The target was a flavin reductase like domain-containing protein from Erythrobacteraceae.

Target sequence: MTAAISATPDVRTAFLESMARLASAVHIVTAHSGGRDYGMTATAAMSLSTEPLSILISIHRDASAHDAIVSGGRICLNTLRPDQAELARIFSGMIELDGRSRFDFGEWQLGAGQPAQLRGAVSCLECAVLESHPIGTHRVFACGVTSVSLGEEARSLVYGNRRFGVMENEER

Starting minibinder sequence: MSNIKPVDEKGYTLQEQIDDVAIYYYDVIGFSKRAALKSALVDLGLLDPGADLDLAELRAEARRQVREHA

Modelled complex:
């Protein structure tokens, strides 16, 4: 009895802990729709293919950026520098900004009907949405890359163990 | 010194701890904003799991907790 109870962990609880341990680069996905700029912090982004150049991202269906991406059909994936954890918190949707826009924080190229680009990001990938699919709480977007900007800082901000950190090379 | 505020072993403020745990629940797990903030407060021992608060009330509670531990 006791051994059976202790030997069978709750799959849901174990899954939550497993996802908490997952280390990921931190990005802000930006979109433009209806004359407005949208942006949200995202960790679920990956390279998809090089023919065509493409990425895959996963966006919470409740995020304001979700509908903007669906309707606007374009994004920018802005990869954050190690010193930009607070910007990541601001774009998470979890912080009250006292009426200020998220885009009042950080240095953004705005306007011209395009997704905002973060100045000095590790990289900015301008993309067009190829297709998307709703899955559970999120929508997965496959996006074709149309332009790339690289910044001076090559290390990205990392999120793992419910905290922000930086990628460090293996110490030898 | 008796004016201790909760700062974790790496020097993160209570506000940062709340924010970072809530981001995990919202962005990684996919909870609603309300559920994510509630879960963060509960995980940090700042709220009873049985509390039935809306998002505005949870934000007010988070602010109260941060002030009380500043």
């Amino acid at each position: 009895m006791t051994a059976a109870i202790s030997a069978t962990p709750d799959v849901r609880t174990a899954f939550l802990e497993s996802m908490a341990r997952l280390a990921s680069a931190v990005h802000i996905v930006t979109a433009h729709s209806g004359g407005r700029d949208y942006g949200m912090t995202a960790t679920a982004a990956m390279s998809l293919s090089t023919e065509p150049l493409s990425i895959l991202i996963s966006i919470h269906r409740d995020a304001s950026a979700h509908d903007a991406i669906v309707s606007g059909g374009r994004i920018c994936l802005n990869t954050l520098r190690p010193d930009q954890a607070e910007l990541a918190r601001i774009f998470s949707g979890m912080i009250e900004l006292d009426g200020r826009s998220r885009f009042d924080f950080g240095e953004w190229q705005l306007g011209a009907g395009q997704p905002a680009q973060l100045r000095g990001a590790v990289s900015c990938l301008e993309c067009a949405v190829l297709e998307s699919h709703p899955i559970g709480t999120h929508r997965v977007f496959a996006c074709g890359v149309t332009s790339v900007s690289l910044g001076e800082e090559a290390r990205s901000l990392v999120y793992g163990n419910r905290r922000f950190g930086v990628m460090e090379n293996e110490e030898r | 010194m008796s004016n201790i505020k909760p700062v974790d072993e790496k020097g993160y403020t209570l506000q940062e701890q709340i924010d970072d745990v809530a981001i995990y629940y919202y962005d990684v797990i996919g909870f609603s904003k309300r559920a994510a903030l509630k879960s963060a407060l509960v995980d940090l021992g700042l709220l009873d799991p049985g509390a039935d608060l809306d998002l505005a009330e949870l934000r007010a509670e988070a602010r109260r907790q941060v002030r009380e531990h500043a």

Every structure and binding effect described here was predicted by computation, not measured.

## Trial 1: Positions 10 and 24

The K10→E/Y24→F variant's predicted grip on the target was tighter than the starting design's. Binder loop residue K10 had lacked a stable partner, whereas E10 formed a salt bridge with target R163. In helix 1, removing the hydroxyl at position 24 cost a hydrogen bond to the backbone of target L16 and packing against Y159, but the ring gained nonpolar contact with target L16 and M19. Either edit could have helped, and both entered the parent sequence.

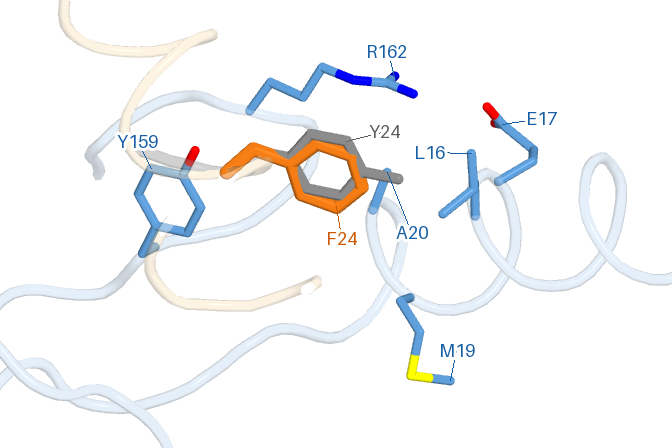
Y24→F beside target L16, M19, A20, Y159 and R162, with the old side chain gray, the new one orange and target residues blue. Dashes in these pictures mark polar contacts in a single prediction; the text counts only contacts that most of the models share.

## Trial 2: Positions 32 and 63

With S32→Q/R63→E, the binder ranked below the parent sequence in predicted affinity. Position 32 only grazed the target with either side chain. The charge reversal at 63 removed a salt bridge to target E96, which paired with binder R59 instead. Placing an acid near E96 may have been the cost, though the edits were not separated.

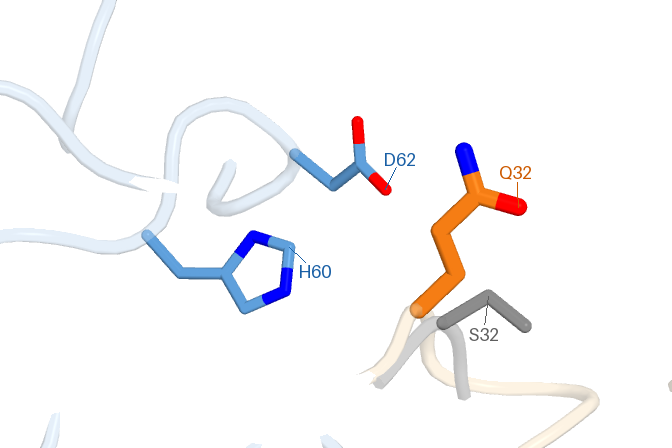
S32→Q near target H60 and D62.

## Trial 3: Positions 10 and 16

For E10→K/E16→D, the predicted outcome was essentially unchanged affinity, and the parent sequence stayed. D16, like E16, paired with target R89 while lying near the like-charged E86. Binder positions 8 and 10 lost their salt bridges to target R163 and A22 lost contact with target M94, while the binder's N-terminus picked up target V158, M167 and E168. Either these shifts offset each other or the bridges contributed little.

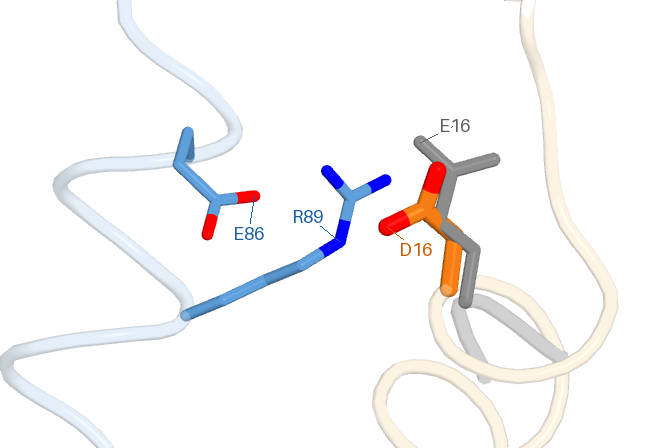
E16→D beside target E86 and R89.

## Trial 4: Positions 21 and 59

The modelled hold of V21→Y/R59→L was looser than that of the parent sequence. Y21 reached target R162, which valine had not consistently touched in the parent, but L59 in helix 3 gave up arginine's contact with target E96. A shorter, nonpolar side chain plausibly suited that acidic neighbour poorly, although Y21 may have shared the blame.

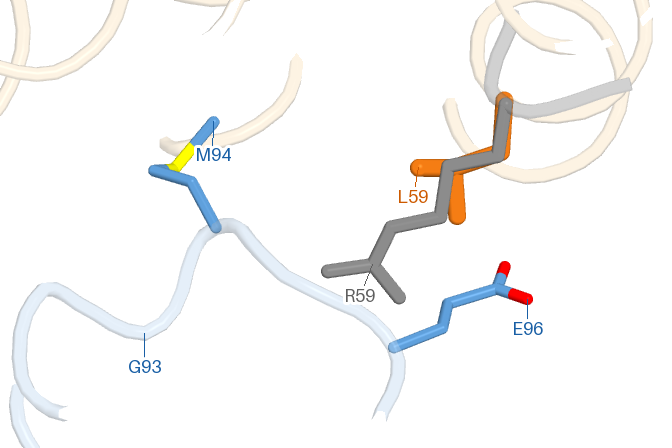
R59→L near target G93, M94 and E96.

## Trial 5: Position 24

With F24→H, the binder was predicted to rank far below the parent sequence. Histidine still lay against target M19, A20 and R162 but no longer touched L16, and binder Y26 lost contact with target H60. This single edit suggested that a smaller, more polar ring was a poor match for the hydrophobic face of the target helix.

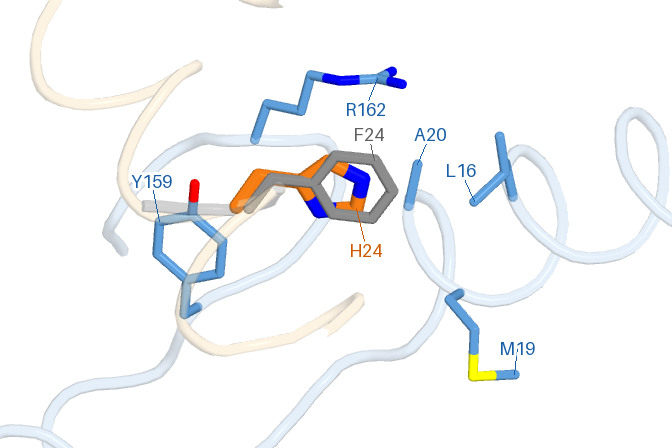
F24→H among target L16, M19, A20, Y159 and R162.

## Trial 6: Positions 19 and 21

D19→I/V21→D brought no clear change in computed affinity and was not kept. I19 added target R89 and M94 to the existing I95 contact, while D21 merely brushed target R162. The binder's N-terminus also gained contacts, but D8 and E10 lost their salt bridges to target R163, so gains and losses may have cancelled.

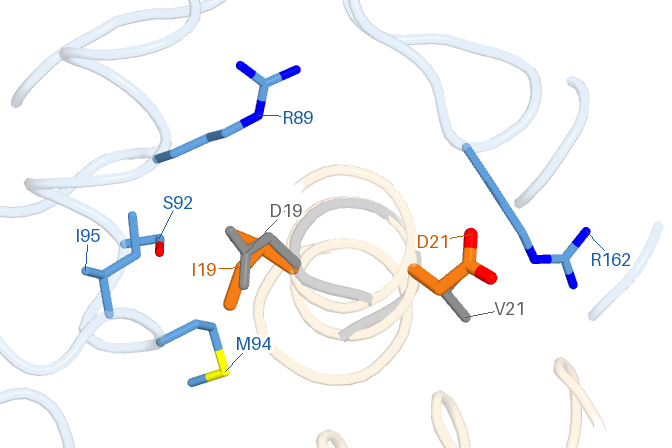
D19→I/V21→D with target R89, S92, M94, I95 and R162.

## Trial 7: Positions 16 and 30

The expected grip of E16→W/G30→I was far looser than the parent sequence's. The variant could not be placed reliably on the target, leaving its contacts unknown. Tryptophan could not replace E16's salt bridge to target R89. G30 had hydrogen-bonded through its backbone to target H60, and a branched residue may have disfavored a loop shape that glycine allowed.

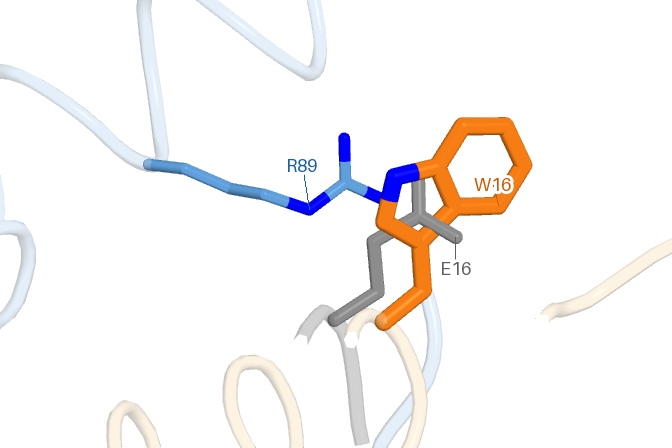
E16→W near target R89.

## Trial 8: Positions 22 and 24

With A22→T/F24→W, the binder fell below the parent sequence in predicted binding. T22 touched target M94 as alanine had. W24 lost contact with target M19 and the hydrogen bond from its own backbone to target Y159, and binder I23 also came away from Y159. The bulkier ring may have nudged helix 1, though its effect was not isolated.

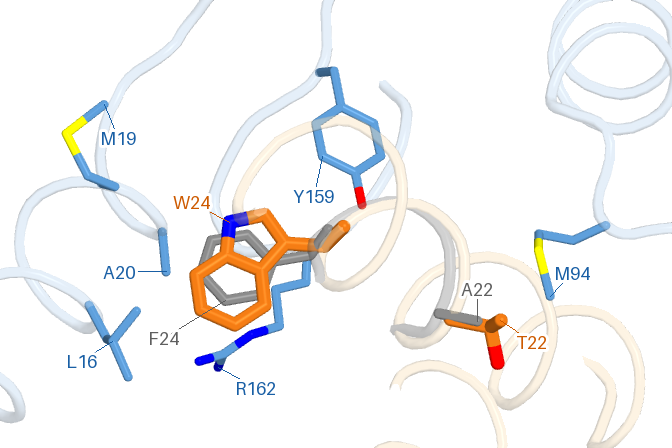
A22→T/F24→W with target L16, M19, A20, M94, Y159 and R162.

## Trial 9: Position 10

For E10→D, the prediction was about the same affinity, so E10 remained. The shorter acid still formed the salt bridge with target R163, suggesting that this binder loop did not need a precise side-chain length.

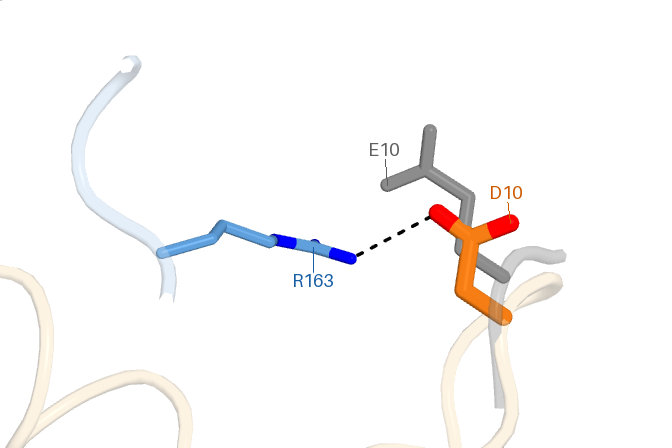
E10→D beside target R163.

## Trial 10: Position 23

The I23→Y variant held the target more tightly in the prediction than the parent sequence did. Tyrosine kept isoleucine's contacts with target S92, Y159 and F164, left R89, and reached T41 and T43. Nearby, binder D27 lost a hydrogen bond to target T43 and settled against M40, while binder R59 gained a salt bridge to target E96. The longer aromatic side chain probably filled this site more fully. Y23 joined the parent sequence.

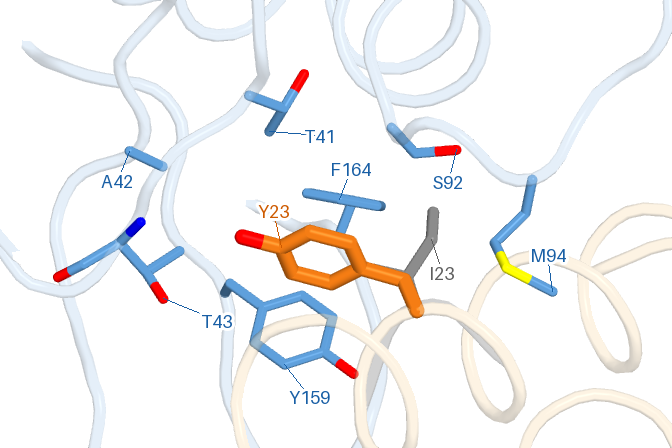
I23→Y among target T41, T43, S92, Y159 and F164.

## Trial 11: Positions 20 and 24

With D20→Y/F24→Y, the binder's computed affinity ranked far below the parent sequence's. Y20 lay against target R89 but could not keep aspartate's salt bridge. Binder E16 and D8 also lost their bridges to target R89 and R163, respectively, although binder D19 formed one with R89. Y24 regained its hydrogen bond to the backbone of target L16. Disrupted charge pairing was a plausible cause, but restoring the hydroxyl may also have hurt.

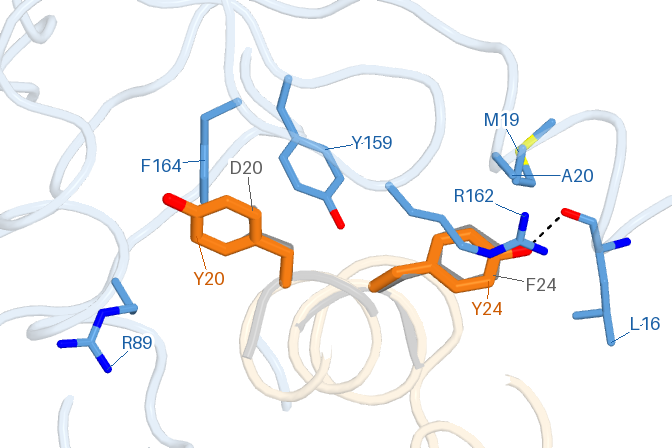
D20→Y/F24→Y with target L16, M19, R89, Y159 and F164.

## Trial 12: Positions 23 and 29

The predicted outcome of Y23→G/I29→N was a large loss of affinity. No dependable bound structure emerged. Glycine removed the ring that had spanned target T41, T43, S92, Y159 and F164, and may have destabilized helix 1. Asparagine put a polar group where I29 had met target L16. Either could have undermined the interface.

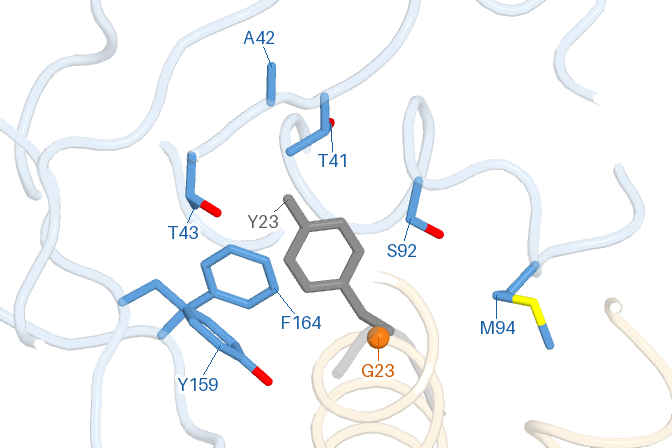
Y23→G, with the variant overlaid on the parent sequence's pose, near target T41, T43, S92, Y159 and F164.

## Trial 13: Position 23

The Y23→W variant's modelled grip was looser than the parent sequence's. Tryptophan retained tyrosine's partners and added target A42 and M94. However, binder D20, A22 and Y26 lost their packing against target R163, M94 and M40, respectively. The larger ring seemed to gain its contacts at its neighbours' expense.

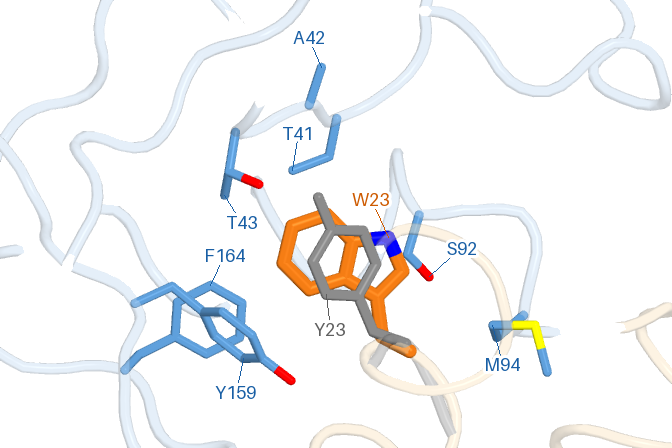
Y23→W among target T41, A42, T43, S92, M94, Y159 and F164.

## Trial 14: Positions 17 and 29

With Q17→R/I29→L, the design was predicted to rank far below the parent sequence as a binder. Position 17 still only skimmed target R163, and L29 still met target L16, but binder F24 lost L16 and binder D27 lost target M40. Altered branching or a positive charge near R163 may have mattered, yet these modest shifts did not explain so large a drop.

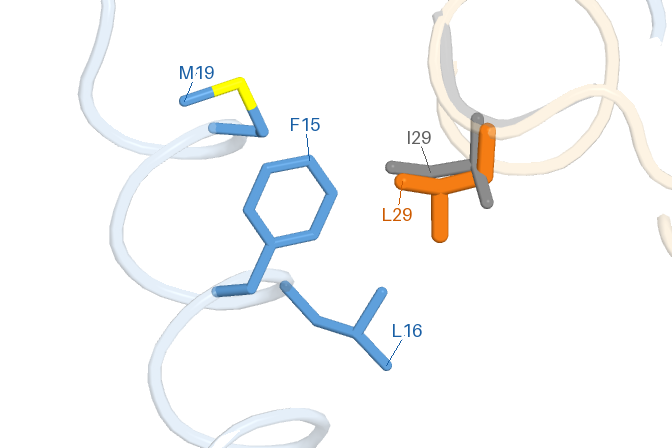
I29→L beside target F15, L16 and M19.

## Trial 15: Positions 24 and 59

F24→M/R59→V produced a large computed loss of affinity. The bound arrangement was too uncertain to read contacts from. Flexible methionine replaced the flat ring that had rested on target L16, M19, A20 and R162, and valine could not keep R59's salt bridge to target E96. Their shares of the loss were unknown.

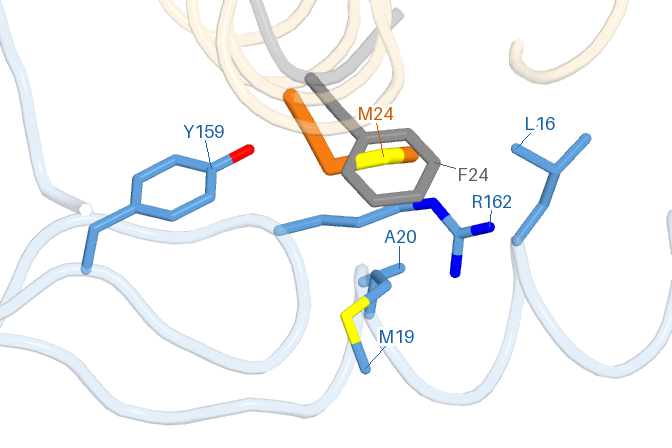
F24→M near target L16, M19, A20, Y159 and R162.

## Trial 16: Positions 27 and 59

The predicted hold of D27→N/R59→Y was tighter than the parent sequence's. D27 had contacted target M40 and H138. N27 instead lay against target S92 and hydrogen-bonded to its backbone, consistent with an amide's ability to donate a hydrogen bond. Y59 gave up the salt bridge to target E96 but stayed against it, adding packing on M94 and a hydrogen bond to that residue's backbone. Binder Y23 also gained a hydrogen bond to target T43. Both edits entered the parent sequence, with neither tested alone.

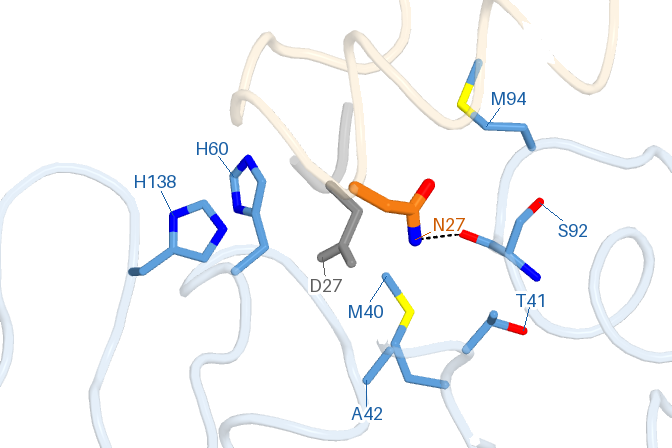
D27→N among target M40, H60, S92, M94 and H138.

## Trial 17: Position 54

With D54→T, the binder ranked alongside the parent sequence in expected affinity, and D54 was retained. Neither side chain at this loop position made lasting contact with the target, which probably explained the indifference.

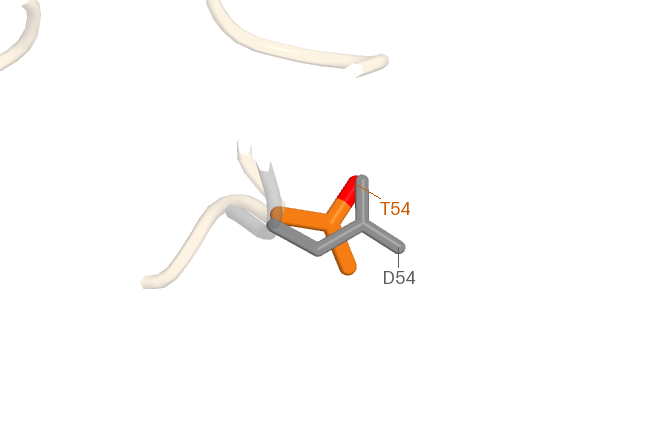
D54→T, with no target residue near enough to be drawn.

## Trial 18: Positions 20 and 59

For D20→N/Y59→H, the predicted outcome was a loss of affinity. Neutral N20 made a hydrogen bond to target R89 in place of the salt bridge and stopped packing against R163 and F164. H59 kept contact with target E96 but lost both interactions with M94, and binder V21 came off target R162. Both edits removed plausible support, and neither was kept.

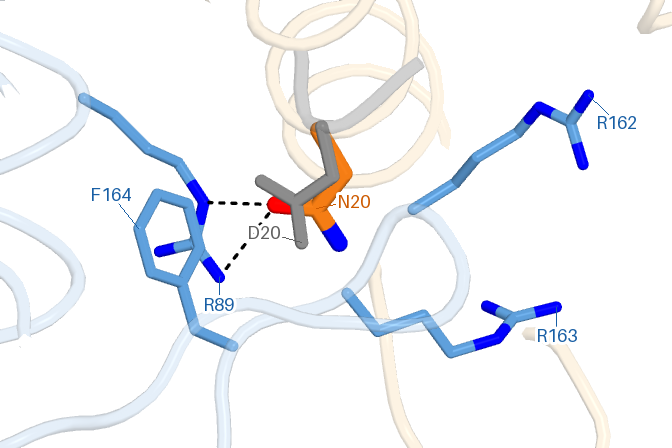
D20→N beside target R89, R162, R163 and F164.

## The resulting design and the target's preferences

The best design came from trial 16 and carried K10→E/I23→Y/Y24→F/D27→N/R59→Y. It ranked far above the start in predicted binding, with a confidently modelled interface.

Final sequence: MSNIKPVDEEGYTLQEQIDDVAYFYYNVIGFSKRAALKSALVDLGLLDPGADLDLAELYAEARRQVREHA

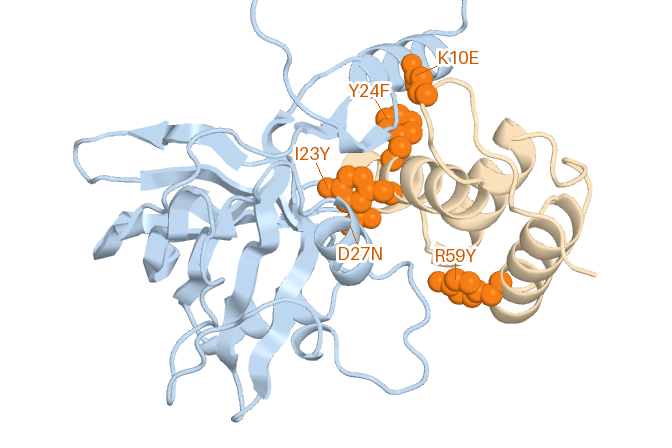
The whole final complex, with the target pale blue, the binder pale orange and side chains that differ from the start as orange spheres.

The predictions favored a pair of medium-sized aromatic rings on binder helix 1. At position 23, facing target T41, T43, S92, Y159 and F164, tyrosine beat both isoleucine and tryptophan in single edits. At 24, against target L16, M19 and A20, phenylalanine far outranked histidine, and paired edits introducing tyrosine, tryptophan or methionine also fared worse.

Around that core, the evidence came mostly from paired edits. The favored designs kept acids at binder 16 and 20 for target R89, R63 for target E96, I29 against target L16, and G30 in the loop beside target H60. Binder N27 and Y59 were favored together, offering hydrogen bonds to the target backbone at S92 and M94. Binder positions 10 and 54 tolerated the single edits tried.

The predictions argued against enlarging either core ring or putting a polar ring at 24. Less directly, they discouraged removing the charge at 16 or 20, reversing it at 63, altering 29 or 30, or using leucine, valine or histidine at 59. They also favored judging the interface as a whole, since extra contacts at an edited residue sometimes came with losses beside it.